Client: The target is a putative secreted protein from Ixodes: MKQVTAALLVIFFVTSGWCLEKEEILDVIVDKESNRVGQQAIQVGQILRECAQGIEVHVAQNHGLENETAEYFFKRLWAGVQKVVEKVTNAIGRASEGLNYITKAAEVITAVIGEKLGSYTLSEDQVSYPNLLTELGKNLDSMGKSLIQKGSELCSTCSQKKLGDIEKNFVKKVLSSL

The starting minibinder is: SKEKIKELRKIAESNPEAQKYAEAAIKEFEKGNIDVKKAFSLFVKFIVALQEYSPSEKEDAILLLVSILED

Modelled complex:
Amino acid sequence: MKQVTAALLVIFFVTSGWCLEKEEILDVIVDKESNRVGQQAIQVGQILRECAQGIEVHVAQNHGLENETAEYFFKRLWAGVQKVVEKVTNAIGRASEGLNYITKAAEVITAVIGEKLGSYTLSEDQVSYPNLLTELGKNLDSMGKSLIQKGSELCSTCSQKKLGDIEKNFVKKVLSSL
Amino acid sequence: SKEKIKELRKIAESNPEAQKYAEAAIKEFEKGNIDVKKAFSLFVKFIVALQEYSPSEKEDAILLLVSILED
Repeated sequence: MKQVTAALLVIFFVTSGWCLEKEEILDVIVDKESNRVGQQAIQVGQILRECAQGIEVHVAQNHGLENETAEYFFKRLWAGVQKVVEKVTNAIGRASEGLNYITKAAEVITAVIGEKLGSYTLSEDQVSYPNLLTELGKNLDSMGKSLIQKGSELCSTCSQKKLGDIEKNFVKKVLSSL
Repeated sequence: SKEKIKELRKIAESNPEAQKYAEAAIKEFEKGNIDVKKAFSLFVKFIVALQEYSPSEKEDAILLLVSILED
């Protein structure tokens, strides 16, 4: 988890064409990137935790979830997140760098969902789909907490901020697939 | 793995600063108690050392280092 979180911070926030200027001294570049990536990691972490909370509420509100019902919701969530990723990726060709963290949040969610579906495919009939959906929520929440913690270590002056309309709309679209 | 490290050294064979930062990052990730800010700093320095590479070469080298660190 710690090694994955550190690698994710580097991968997710070192974008192609990063705008590091060659004339700045190396320590200044490192500090600027550390603060930038730290803030974005906190924001991504908050998004993941909101998605996890929404999944938890959805599962609790649907008493008597059967294996087939949970599998249906899980696969719909996968397809919905992939569609959101596609839309955000297409928009980024015209959008500012400031929306890139939304794409990274979508990629993390898609990756975690794909890992769970892959685990389900390899498992025998013992797999409980309601438990898989609950585990997805727990994994997203745990990863979100870790990103917030590591982001705060990278940017000691950064803090969690109230999610704006863009972030809230993204979470709503992801959860609407349930 | 050792094959991925050999491949990274080949990609950066004429770039001793990139090699230095990559190997330092690998060493930091092998510790039981990783210093996240130090590891991040080394990774940024690795990327800056690749500044003369094409965007695709930078991406390939970066992804290869990440793959090594996930091992």

Consultant: Every complex discussed here is a computed model, and every binding outcome is a prediction rather than a measurement.

Client: The first candidate is F43E/K45Y/Q51Y, in the binder's third helix. F43 touches target V10, K45 meets target L26 and V30, and Q51 meets target K22. Is it a downgrade from the start?

Consultant: Yes, a large predicted downgrade, so the start remains the current lead. The binder can no longer be placed reliably. Putting charged glutamate against a hydrophobic valine may be costly, but either tyrosine could share the blame.

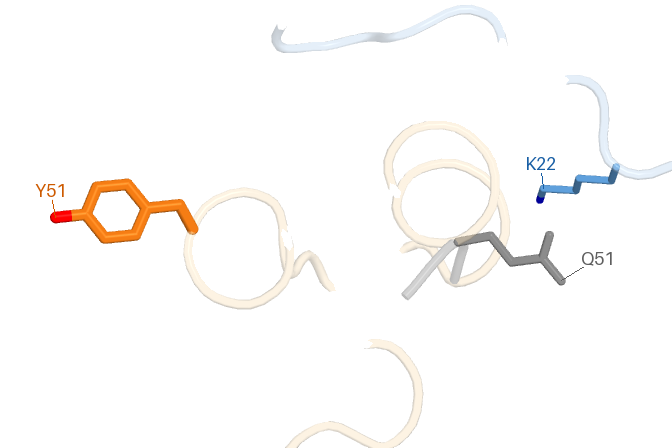
Q51Y laid onto the earlier pose, with the old side chain gray, the new one orange and target K22 blue. In every panel, a dashed line is a polar contact in that particular model; the text counts only contacts that most of the models share.

Client: Binder I47, in the same helix, rests against target V14 and W18. Does I47V improve binding, or is it a liability?

Consultant: It improves predicted binding and becomes the current lead. Valine keeps target W18 and trades V14 for F12, which binder F40, F43 and V44 now reach too. A smaller side chain may let the helix settle around that aromatic ring.

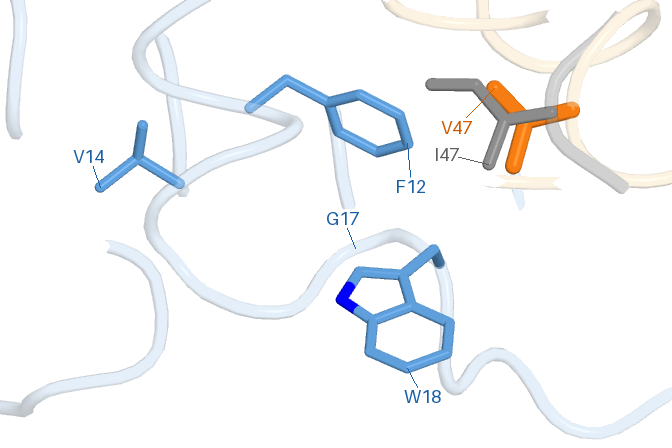
I47V with target F12, V14 and W18.

Client: Binder F29, in helix two, touches target T5 and L9. F40, in helix three, meets target L9, F12, E33, S34, V37 and L154. K58, in helix four, lies against target W18 and hydrogen-bonds to its backbone. Estimate whether F29M/F40A/K58M improves, impairs or maintains binding.

Consultant: It likely impairs it severely, leaving no dependable bound arrangement, and is dropped. I suspect F40A most, since alanine cannot fill the ring's broad pocket, though that swap is not isolated.

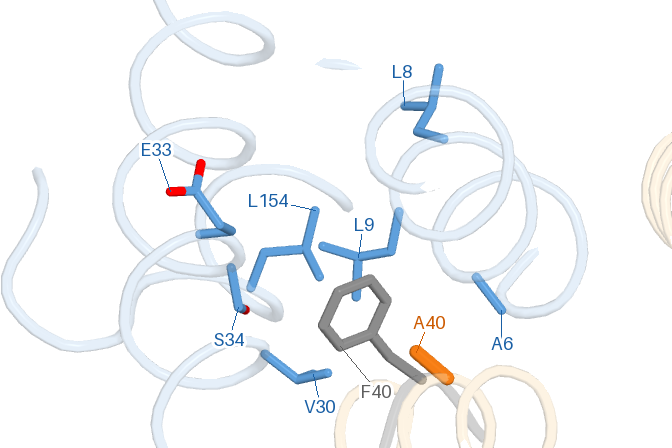
F40A with target L9, E33, S34 and L154.

Client: Binder L63, in helix four, contacts target F13. Should L63P be considered a downgrade?

Consultant: Yes, the prediction is worse, so leucine stays. Proline loses the contact and the binder shifts. Binder V44 gains target F13 and binder I62 gains target V14, while binder F29 and F40 lose contacts. Proline lacks the backbone hydrogen that a helix uses for bonding, so it may distort this one.

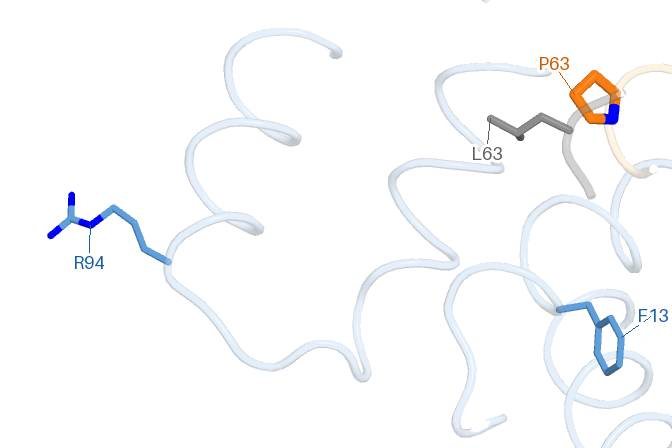
L63P with target F13 and R94.

Client: Binder K45 lies across target L26 and V30. Does K45R help binding, or is it a liability?

Consultant: Neither; it is predicted to be about neutral, and the current lead stands. Arginine keeps both contacts and adds a salt bridge to target D27. The cost of drawing those charges away from water may offset their attraction.

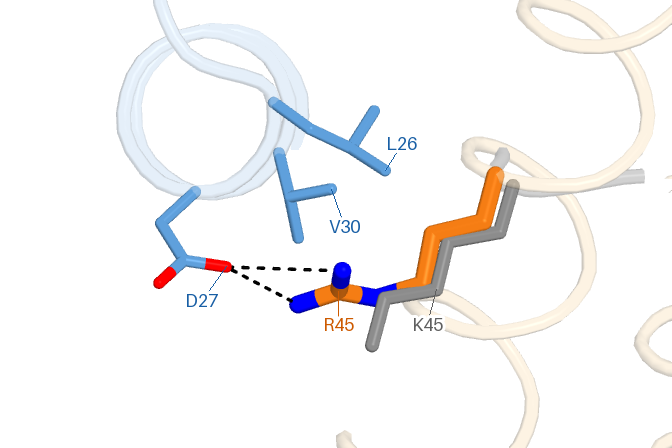
K45R with target L26, D27 and V30.

Client: Binder F43 now touches target L9 and F12, K45 still meets target L26 and V30, and E52, also in helix three, has no regular partner. What is your estimate for F43I/K45R/E52K?

Consultant: It likely improves binding, and all three swaps carry forward. I43 meets target L9 and F13, R45 bridges to target D27, and K52 remains unengaged. Target F13 gains binder V47 and loses binder L63, while binder F29 leaves target L9. Since K45R alone is neutral, the gain probably involves repacking around I43, the charge reversal at 52, or the combination.

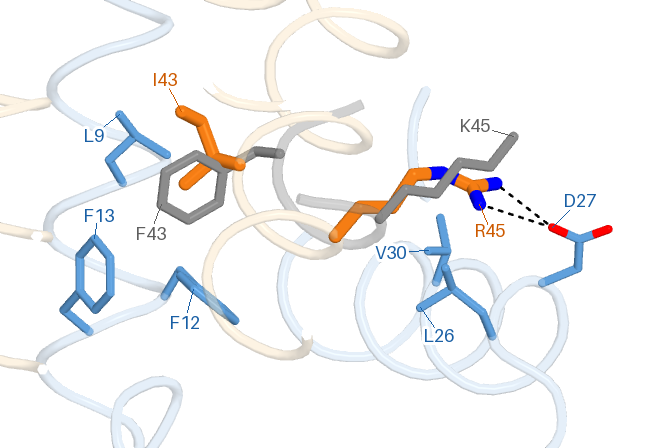
K45R and F43I with target L9, F12, F13, L26, D27 and V30.

Client: Binder Y21, in helix two, leans on target L26. Is Y21W a step down from the current lead?

Consultant: Yes, a predicted step down, and it is set aside. Tryptophan holds no steady contact with the target here, so the larger ring may fit this setting less well.

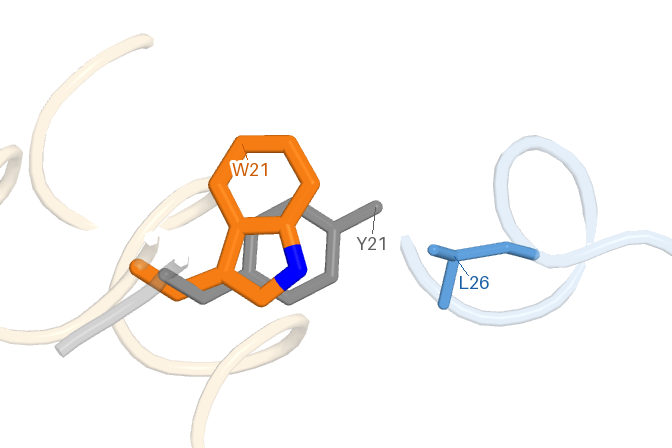
Y21W with target L26.

Client: Binder V48, in helix three, sits among target L20, K22 and L26. Is V48K an improvement or a liability?

Consultant: It is a serious predicted liability, so valine stays. Lysine touches target L20, L26 and I29 and hydrogen-bonds to the backbone of target E21. Binder K37 also gains hydrogen bonds to target S34 and L154. These apparently cannot repay the cost of placing a charge among hydrophobic side chains.

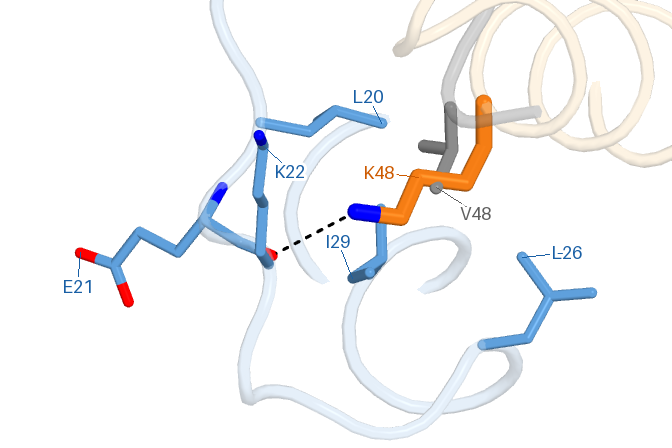
V48K with target L20, E21, K22, L26 and I29.

Client: Binder Y21 and V48 have those same partners, and A39, in helix three, grazes target T5. Estimate the effect of Y21W/A39V/V48F.

Consultant: It likely impairs binding greatly and is discarded. No trustworthy placement emerges. Every swap adds bulk, so crowding is plausible, but I cannot assign it to one position.

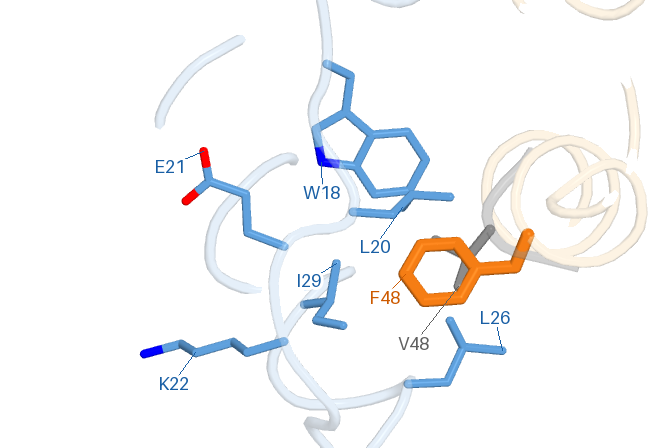
V48F with target W18, L20, K22 and L26.

Client: Binder F29 now contacts target K2 and T5. Should F29I count as a downgrade?

Consultant: No, a predicted upgrade, and it becomes the current lead. Isoleucine only brushes target K2. Elsewhere, binder V36, E59 and V66 gain target M1, F13 and L9 respectively, while binder I43 and V47 lose target F13. Removing the ring may let the wider interface settle better.

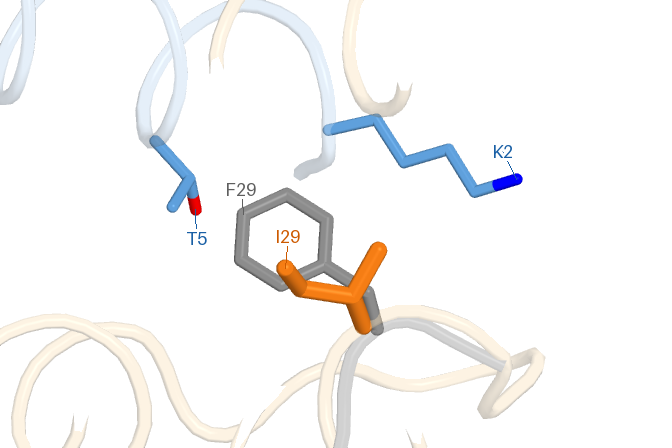
F29I with target K2 and T5.

Client: Binder K37, early in helix three, touches target L154. Does K37E improve binding or hurt it?

Consultant: It hurts predicted binding badly, so lysine stays. The model finds no convincing way to seat the binder. Target E33 and E153 border this part of the site, so a negative charge may be repelled where a positive one is welcome.

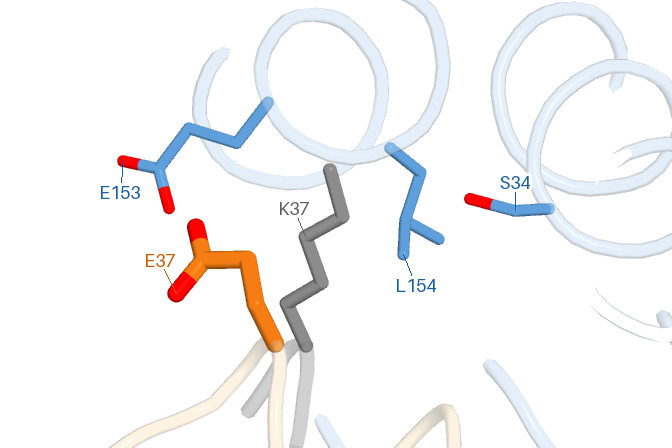
K37E laid onto the earlier pose, with target S34, E153 and L154.

Client: Binder V44, in helix three, meets target F12, V30 and E33. In helix four, P55 rests on target W18, and E70 skims target A6, V112 and K116. Would V44I/P55S/E70Q improve, impair or maintain binding?

Consultant: It likely impairs it sharply, and the current lead holds. I44 keeps the same partners, S55 lets go of target W18, and Q70 brushes only target A6. Lost proline packing or crowding at 44 could be responsible, but the swaps are not separated.

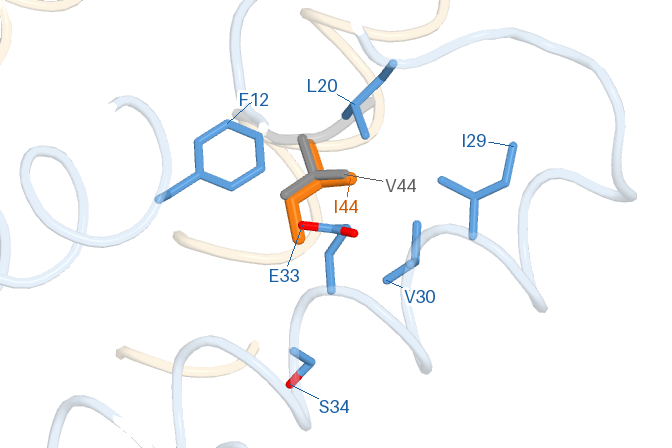
V44I with target F12, V30 and E33.

Client: Binder E17, in helix two, grazes target L26. In helix three, V36 touches target M1 and K150, and Q51 meets target E21 and K22. Is E17Q/V36T/Q51N a downgrade?

Consultant: Yes, a large one in the prediction, and it is not kept. Q17 disengages, and N51 only skims target W18, C19 and L20. T36 meets target K150 and L154 and hydrogen-bonds to target E153, and binder K37 gains hydrogen bonds too. However, binder I34 loses target K2, and binder L69 loses target K2 and A6. The new polar bonds may be poor compensation for lost packing.

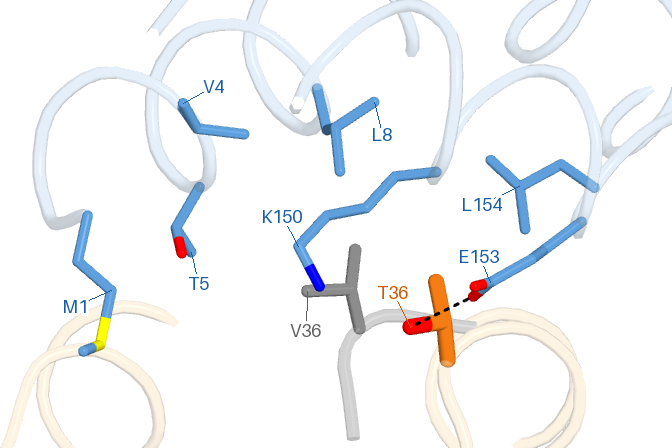
V36T with target M1, K150, E153 and L154.

Client: With binder Q51 still against target E21 and K22, is Q51F a benefit or a liability?

Consultant: It is a major predicted liability, so glutamine stays. The ring contacts target W18 and L20 instead, and binder I62 loses target W18. Phenylalanine may disturb existing packing while abandoning a polar edge that suits glutamine.

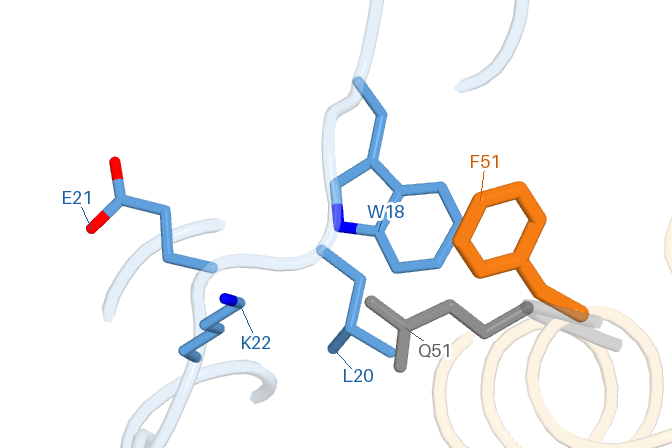
Q51F with target W18, L20, E21 and K22.

Client: Binder Y21 touches target L26, while E57 and A61, in helix four, have no lasting target contact. Estimate how Y21W/E57K/A61G affects binding.

Consultant: It likely improves it, and this becomes the current lead. W21 keeps target L26 this time, K57 and G61 stay unengaged, and binder I62 loses target W18. These contacts do not explain the gain. Y21W alone fares worse on an earlier lead, so its effect may depend on context, or the other swaps may outweigh it.

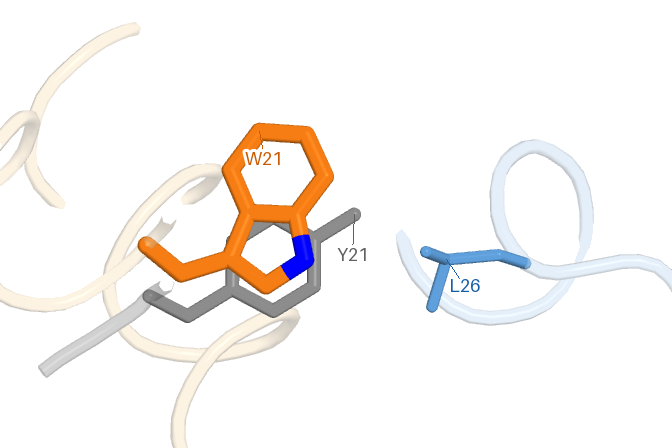
Y21W with target L26.

Client: Binder I34, in a loop, touches target Q3, V36 meets target K150, and E70 meets target A7. Should I34P/V36D/E70M be considered a downgrade?

Consultant: Yes, a steep predicted downgrade, and the current lead stays. P34 loses its contact, while M70 keeps target A7. D36 forms a salt bridge with target K150 but also sits near target E153. That repulsion, or a loop stiffened by proline, may outweigh the bridge.

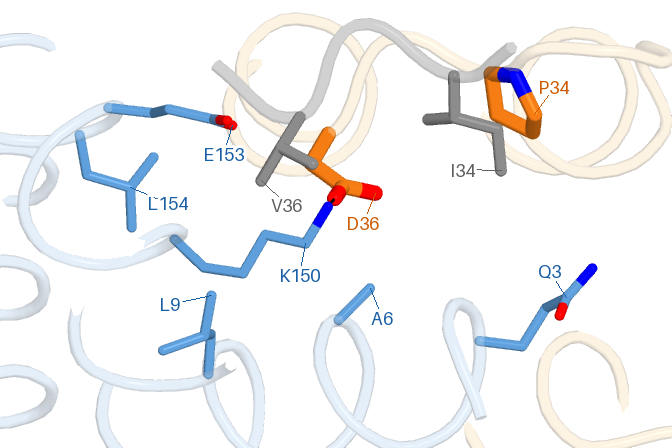
V36D and I34P with target Q3, K150 and E153.

Client: Which design comes out best overall?

Consultant: The one carrying Y21W/F29I/F43I/K45R/I47V/E52K/E57K/A61G. It is predicted to bind far better than the start, with a confidently modelled interface: SKEKIKELRKIAESNPEAQKWAEAAIKEIEKGNIDVKKAFSLIVRFVVALQKYSPSKKEDGILLLVSILED

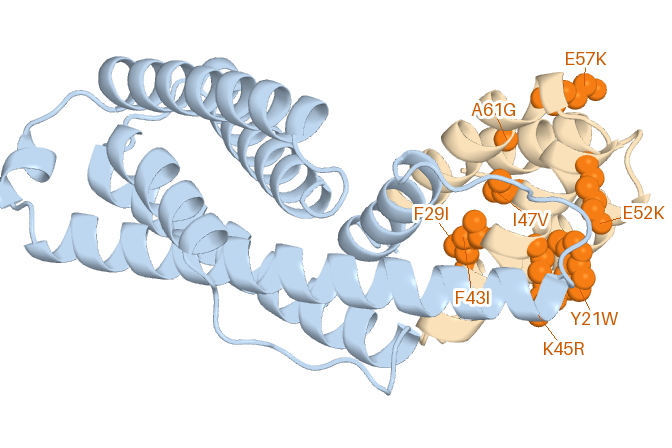
The final complex, with the target pale blue, the binder pale orange and side chains changed from the start as orange spheres.

Client: What does this target want from a binder?

Consultant: The predictions favor a mostly hydrophobic face on helix three. Binder F40 fills a broad pocket formed by target L9, F13, E33, S34, V37 and L154. Compact branched residues at binder 43, 44, 47 and 48 cover target V10, F13, W18, L26 and V30. From helix four, I62, V66 and L69 line the target helix between A6 and V14. Smaller can be better, as valine at 47 and isoleucine at 29 each help on their own.

Around that core, the models favor valine at binder 36, glutamine at 51 and lysine at 37, which ends up hydrogen-bonded to target S34. Either lysine or arginine suits 45. They disfavor lysine in the hydrophobic site at 48, glutamate at 37, phenylalanine at 51 and proline at 63. Less certainly, because other swaps come along, they argue against shrinking F40 or placing acids at 36 and 43. An added salt bridge or hydrogen bond does not by itself mean better predicted binding.